Side-chain replacements in a minibinder against rice germin-like protein 1-1

The starting design was a 93-residue minibinder modelled against the cupin type-1 domain of germin-like protein 1-1 from Oryza sativa subsp. japonica. Every structure and binding outcome described here was computed rather than measured.

Target sequence: AGLKNPGNTNNPAGSNVTAANVQSFPGVNTLGVSMARIDYAPGGQNPPHTHPRATEIIFVLEGVLEVGFITTANKLFTKTVTAGEVFVFPRGLVHFQQNRGHGPAAVIAAFNSQLQGTQAIAATLFAAAPPVPSDVLAKAFRVDVPQVD

Starting design: GEEEEEEEEEEEDKELKALVKVLVQLILDLLQNDGKFDEIKVIPLDDPDDPDDIYKKFSKLLLKRLDDYEDIIDVEYDEDEDEIIIRPIKKKN

A model of the two together, with the target as the first chain:
């Protein structure tokens, strides 16, 4: 059910993650795998984030997406993927997807953990509670402390 | 020894094997049930800086599992595009 119905993408990012139920894929829970459907409005983005405890695969159901991840050597790998294509995001690496098209896009995502975790890069750095000290961020990004505040 | 090393690699590979198993099930369901897809392409990444060889391991496990279904799917590696292409075998009438 969750794999066939688009999620609501009316939000600032223009994307939505819907957990998949086990009826579509019997035995998924016993394999230690979790699945989701991700929908992207035109211009929508799943912003840079990590899954610290899982490798993620996506299968593109519809549309066109720019996808990418950043290696530990700070190399950016990007690809444009379309319906019927599969892409892999290695465990723990920063990655993203962007719908640059004029129509909706959607993927099925699978993770080799039911506790994959998600850390959005921007929210982690700039909206943590309590806040990361401004001088830590300023030194890291080479800006003045008042500007970071 | 050698058997202990293989056991440790198999333990780490079990999580990736589980992911491959789910992917193959998804591929089969989409090719046979949905009818929307004439082919599915898996894009292996050729990143020589991958210290864990995750893409090499993923591709190897995927191809091995796909062999179990050679009576209902055709698997091709496109050398020009560096893609694994999976198609259903169509019945003759």
């Amino acid at each position: 059910a969750g794999l066939k119905n688009p999620g609501n993408t009316n939000n600032p990012a223009g994307s939505n993650v819907t957990a998949a139920n086990v009826q579509s894929f019997p035995g998924v829970n016993t394999l230690g795998v979790s699945m989701a459907r991700i929908d992207y409005a035109p211009g929508g983005q799943n912003p840079p984030h990590t899954h610290p405890r899982a490798t993620e695969i996506i299968f593109v159901l519809e549309g066109v997406l720019e996808v990418g991840f950043i290696t530990t050597a700070n190399k950016l790998f990007t690809k444009t993927v379309t319906a019927g294509e599969v892409f892999v995001f290695p465990r723990g690496l920063v990655h993203f997807q962007q719908n640059r098209g004029h129509g909706p896009a959607a993927v099925i995502a699978a993770f080799n953990s039911q506790l994959q975790g998600t850390q959005a890069i921007a929210a982690t750095l700039f909206a943590a509670a309590p806040p990361v000290p401004s001088d830590v961020l300023a030194k890291a990004f080479r800006v003045d402390v008042p500007q970071v505040d | 020894g050698e058997e202990e090393e293989e056991e440790e690699e198999e333990e780490e590979d079990k999580e990736l094997k589980a992911l491959v198993k789910v992917l193959v099930q998804l591929i089969l369901d989409l090719l046979q049930n949905d009818g929307k897809f004439d082919e599915i392409k898996v894009i292996p990444l050729d990143d020589p800086d991958d210290p864990d060889d995750i893409y090499k391991k993923f591709s190897k496990l995927l191809l091995k599992r796909l062999d179990d279904y050679e009576d209902i799917i055709d698997v091709e590696y496109d050398e020009d595009e560096d893609e694994i292409i999976i198609r259903p075998i169509k019945k003759k009438n």

The binder's first helix lay across a largely hydrophobic target sheet, with its Leu19, Leu23, Leu26 and Leu30 facing the surface around target Ile57 and Phe59. Its first strand paired with the target through backbone hydrogen bonds from Lys41 and Ile43, and its second helix rested by target Val88 and Pro90. All replacements were made in the binder.

(1) The first variant combined p.Leu26Ile and p.Phe58His, and the result was a loss in predicted binding relative to the starting design. Binder Leu26 had touched target Phe25, Phe59 and Ile108, whereas isoleucine reached only Met35. In the second helix, His58 met target Pro90 instead of Ile57 and Val88, and binder Tyr55 lost its hydrogen bond to the Val88 backbone. Poorer hydrophobic coverage was a likely cause, through either replacement or both.

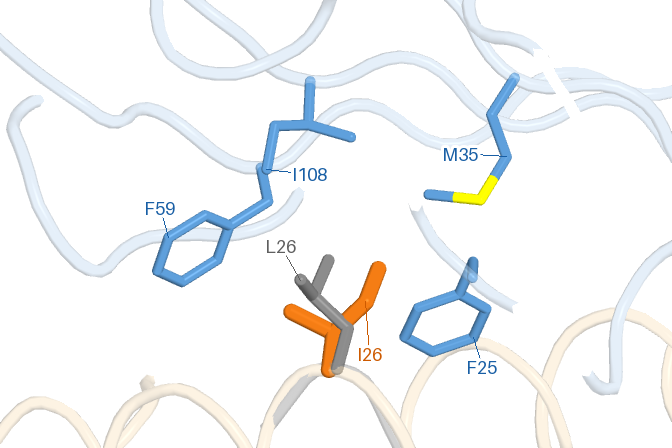
Close-up of p.Leu26Ile, with the old side chain gray, the new one orange, and target Phe25, Met35, Phe59 and Ile108 blue. These views use one predicted model apiece and draw its polar contacts as dashes; the discussion ignores those that don't recur across predictions.

(2) Due to p.Lys41Glu and p.Asp49Ser, the modelled interaction was undermined. Binder Glu41 kept the backbone hydrogen bonds to target Gly84 and Val86 but placed a negative charge beside Glu85. In the following binder loop, Ser49 gave up a salt bridge to target Lys75. Both changes plausibly worsened the charge match.

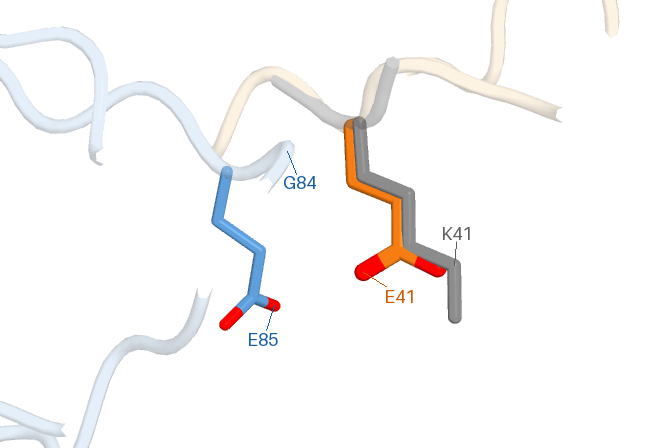
The p.Lys41Glu replacement beside target Gly84 and Glu85.

(3) Introduced into the first helix, p.Glu15Asp and p.Leu19Ala gave a predicted affinity that was severely compromised. Binder Glu15 had rested against target Asn112, while Leu19 had nestled among target Thr55, Ile57, Ala110, Phe111 and Asn112. The variant could not be placed reliably on the target. Alanine was probably too small to fill the leucine's site, although its effect was not isolated.

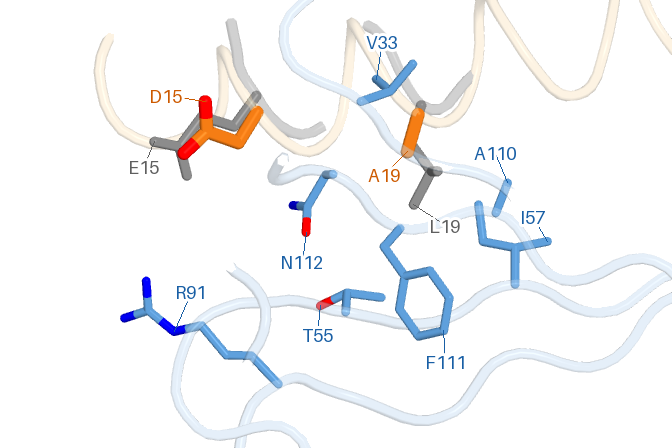
The p.Leu19Ala and p.Glu15Asp replacements with target Thr55, Ile57, Ala110, Phe111 and Asn112.

(4) Binding was examined for the p.Leu23Phe and p.Phe37Val variant, and the prediction was a large loss. Binder Leu23 had contacted target Ile57 and Val86, and the loop residue Phe37 had covered target Phe59, Leu61, Ala83 and Gly84. No dependable binding arrangement emerged, so crowding at the first site and lost coverage at the second remained conjectures.

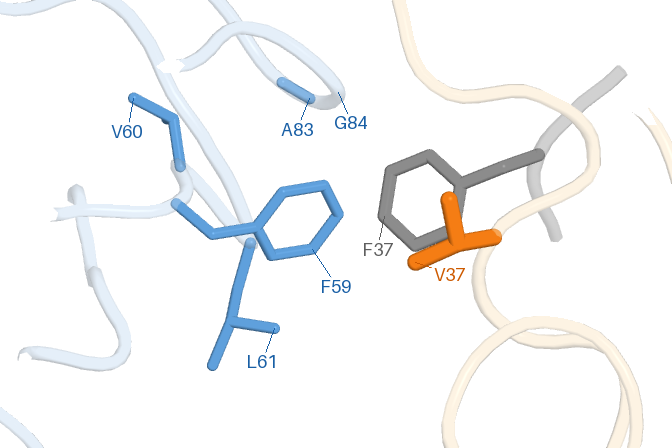
The p.Phe37Val replacement near target Phe59, Leu61, Ala83 and Gly84.

(5) Due to p.Ala18Phe alone, the computed interaction was badly undermined. This first-helix alanine had sat against target Leu31, and with phenylalanine the binder's position became uncertain. The site seemed to have room for a methyl group but not for an aromatic ring.

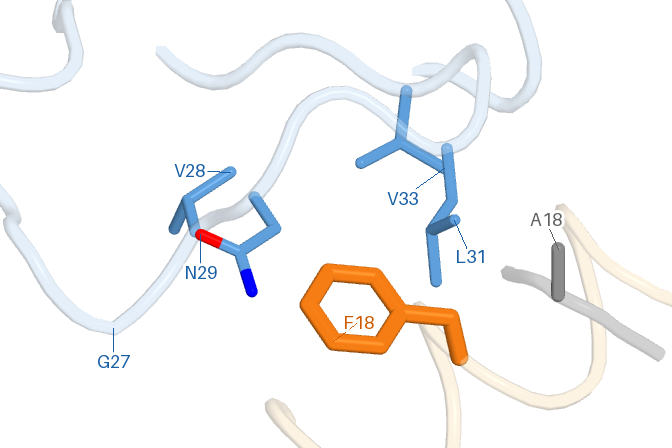
The p.Ala18Phe replacement with target Val28, Leu31 and Val33.

(6) Introduced together, p.Asp29Glu, p.Phe37Tyr and p.Ile40Leu gave an expected affinity that was greatly reduced. Binder Asp29, in the first helix, had made no lasting target contact, while Phe37 and the strand residue Ile40 had both leaned on target Phe59. Packing there may have been disturbed, but the variant yielded no trustworthy complex, and no single replacement could be blamed.

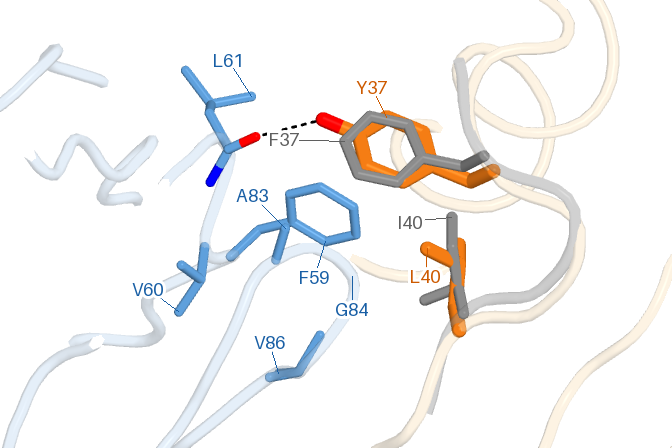
The p.Phe37Tyr and p.Ile40Leu replacements around target Phe59, Leu61, Gly84 and Val86.

(7) For the p.Leu30Phe and p.Asp50Glu variant, the result was a gain in predicted binding over the starting design. Binder Leu30 had reached only target Phe59, whereas phenylalanine also reached Leu61 and Ile108. Nearby, binder Leu26 exchanged target Phe59 for Met35. The loop residue Glu50 merely grazed target Thr71 and Thr72, so the ring's broader hydrophobic coverage was the likelier, though unproven, explanation. Both replacements were carried forward.

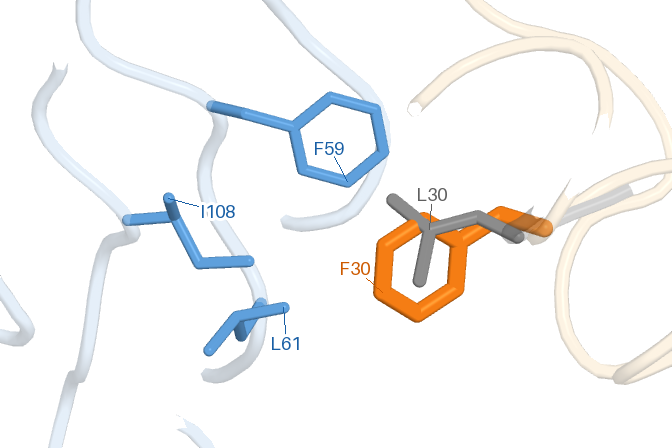
The p.Leu30Phe replacement with target Phe59, Leu61 and Ile108.

(8) Due to p.Leu26Phe, the modelled interaction was much weaker than in the best design so far. The ring touched the same target residues as leucine, Phe25, Met35 and Ile108. Along the helix, however, binder Val22 lost target Met35 and binder Glu15 lost target Asn112, suggesting that the extra bulk kept the helix from seating closely.

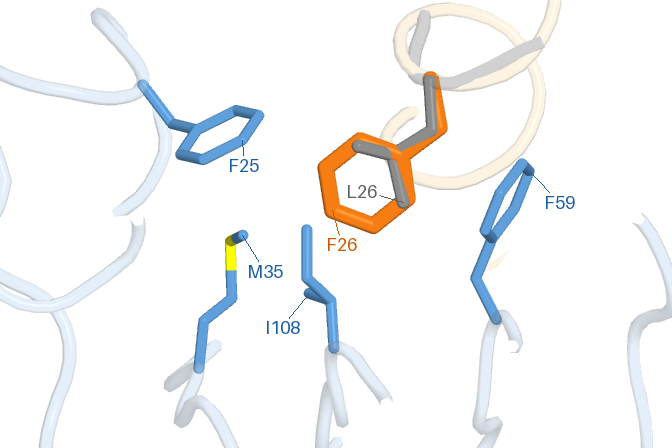
The p.Leu26Phe replacement among target Phe25, Met35, Phe59 and Ile108.

(9) Introduced into the binder, p.Leu23Arg and p.Phe37Leu gave a predicted affinity that was severely compromised, with no reliable placement on the target. Arginine would have brought a charge to the nonpolar target residues Ile57 and Val86, and leucine would have offered less surface to Phe59, Ala83 and Gly84. Either could have accounted for the loss.

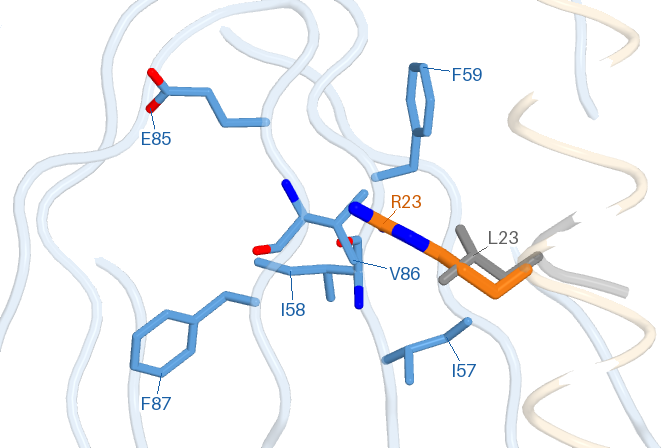
The p.Leu23Arg replacement, laid onto the earlier design's pose, near target Ile57, Phe59 and Val86.

(10) Binding was examined for p.Leu26Tyr with p.Val42Arg, and the computed result was a large loss. Tyr26 kept the leucine's partners, but binder Phe30 lost target Ile108. In the strand, Arg42 only brushed target Val86, against which valine had packed, and binder Ile43 lost its backbone hydrogen bond to that residue. Crowding by another ring at position 26 and loosened strand pairing were both plausible causes.

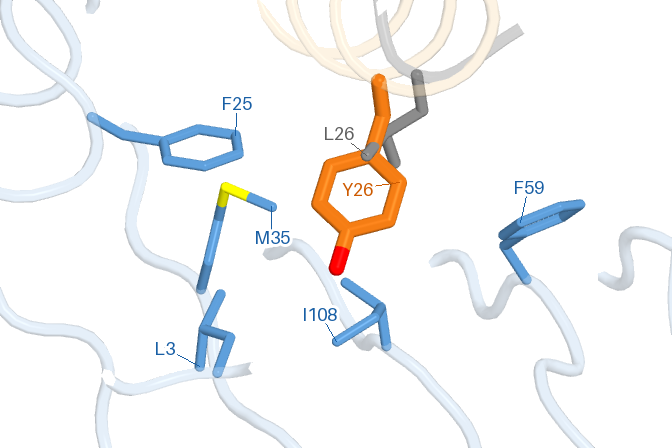
The p.Leu26Tyr replacement among target Phe25, Met35, Phe59 and Ile108.

(11) With p.Phe37Tyr alone, the predicted interaction was essentially undisturbed. The ring still covered target Phe59, Ala83 and Gly84, and it added a hydrogen bond to the Leu61 backbone, which perhaps only repaid the cost of removing water from the hydroxyl. This tolerance cast suspicion on the other replacements in variant 6, although that variant had a different parent design. Phe37 was retained.

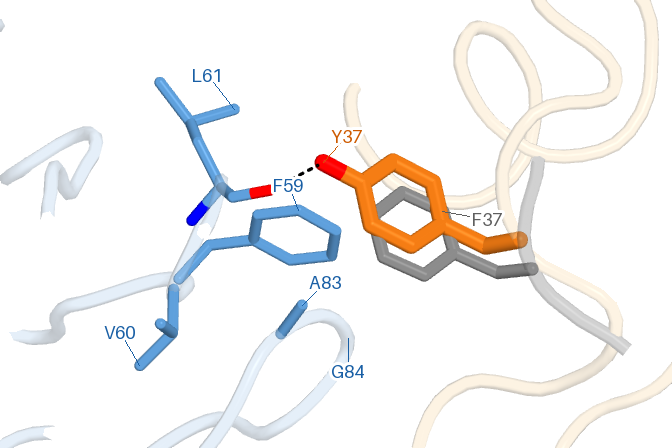
The p.Phe37Tyr replacement near target Phe59, Leu61, Ala83 and Gly84.

(12) Introduced into the second helix, p.Ile54Thr gave an improved predicted affinity and was carried forward. Threonine touched target Pro90, as isoleucine had. In the preceding binder loop, Asp47 gained a salt bridge to target Lys75 and Glu50 settled against target Thr71, while binder Leu23 and Tyr55 lost some packing. The smaller, more polar residue may have let the loop shift, but the contacts did not clearly explain the gain.

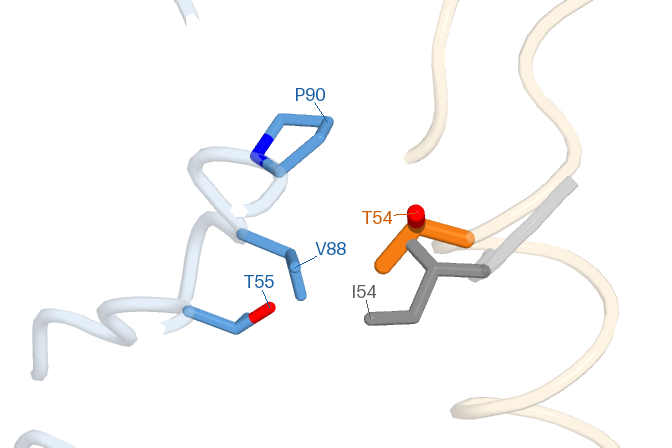
The p.Ile54Thr replacement with target Thr55, Val88 and Pro90.

(13) For the p.Glu50Ile variant, modelled binding was roughly at parity with the best design so far. This loop position moved from target Thr71 to Phe77, a reasonable partner for isoleucine, and binder Leu23 regained target Ile57. The exchanges apparently brought no net benefit, and Glu50 stayed.

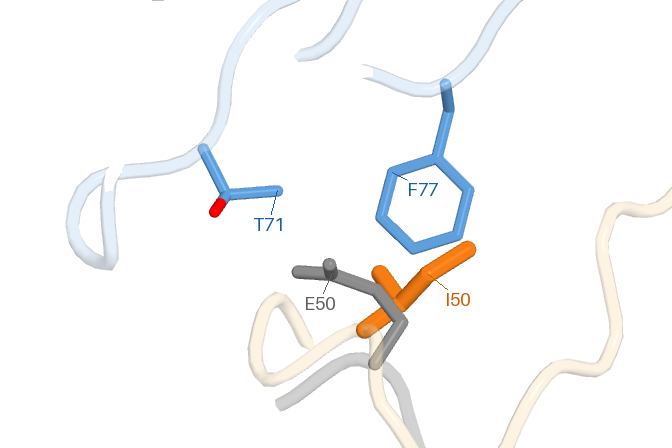
The p.Glu50Ile replacement with target Thr71 and Phe77.

(14) Due to p.Ile40Leu and p.Ile43Lys, both in the first strand, the computed interaction was strongly undermined. Leu40 kept target Phe59 and added Gly84. Lys43 formed a salt bridge with target Glu85 but lost the packing against Lys79 and Phe87 and the backbone hydrogen bond to Val86. The charge pair probably could not make up for weaker strand pairing. Both replacements removed strand-favoring beta-branched residues, and p.Ile40Leu had also appeared in variant 6, so neither could be cleared.

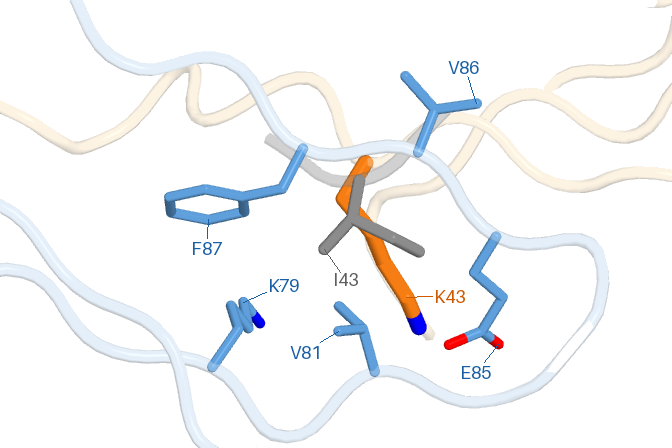
The p.Ile43Lys replacement beside target Lys79, Glu85, Val86 and Phe87.

(15) Introduced together, p.Glu11Gln, p.Glu12Phe and p.Leu45Pro gave an expected affinity that was improved, and all three were carried forward. In the first helix, Gln11 made no lasting target contact, like the glutamate before it, while Phe12 made a new one with target Arg91. Pro45, in the loop after the strand, kept leucine's contacts with target Phe69 and Phe77. An aromatic ring against arginine, a stiffer loop or reduced negative charge could each have helped.

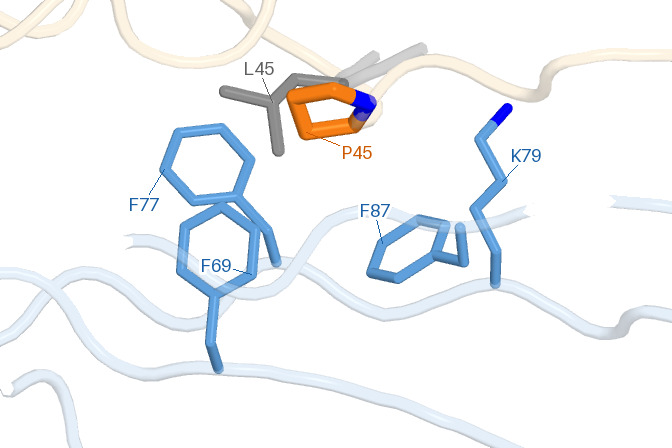
The p.Leu45Pro replacement with target Phe69, Phe77, Lys79 and Phe87.

(16) Binding was examined for the p.Glu39Ser variant, and the prediction was near parity with the best design so far. Either residue at this loop position only skimmed target Gly84, so the side chain seemed to matter little. Glu39 was kept.

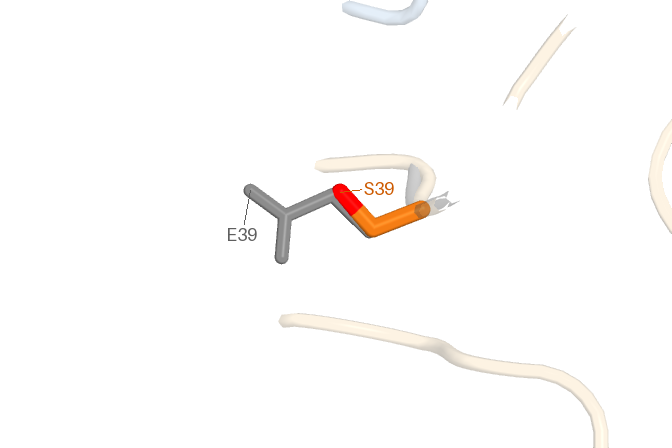
The p.Glu39Ser replacement, with no target residue close enough to be drawn.

The best design overall was variant 15, which carried p.Glu11Gln, p.Glu12Phe, p.Leu30Phe, p.Leu45Pro, p.Asp50Glu and p.Ile54Thr. Its predicted binding was far better than that of the starting design, and its interface was modelled with confidence.

Final design: GEEEEEEEEEQFDKELKALVKVLVQLILDFLQNDGKFDEIKVIPPDDPDEPDDTYKKFSKLLLKRLDDYEDIIDVEYDEDEDEIIIRPIKKKN

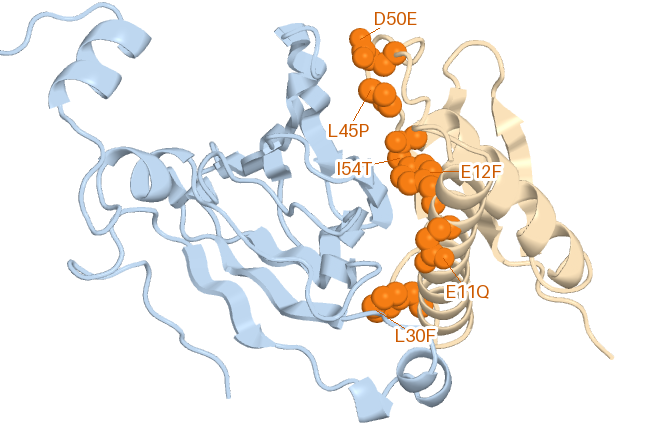
The whole final complex, with the target pale blue, the binder pale orange and the side chains that differ from the start as orange spheres.

Overall, the predictions favored a closely fitted hydrophobic helix face over target Ile57, Phe59 and Ile108, with leucines at binder positions 19, 23 and 26, a small residue at 18 and phenylalanine at 30. An aromatic ring at binder position 37 and Phe58 in the second helix extended that surface. They also favored beta-branched Ile40, Val42 and Ile43 in the strand paired with target Gly84 and Val86. At the rim, the preferred design set Phe12 against target Arg91, Pro45 against target Phe69 and Phe77, Thr54 against target Pro90, and loop aspartates near target Lys75 and Lys79. The predictions argued most directly against phenylalanine at binder positions 18 and 26. On the less certain evidence of combined replacements, they also disfavored shrinking Leu19 or Phe37, putting charges at positions 23, 42 or 43, and placing an acidic residue at 41 beside target Glu85.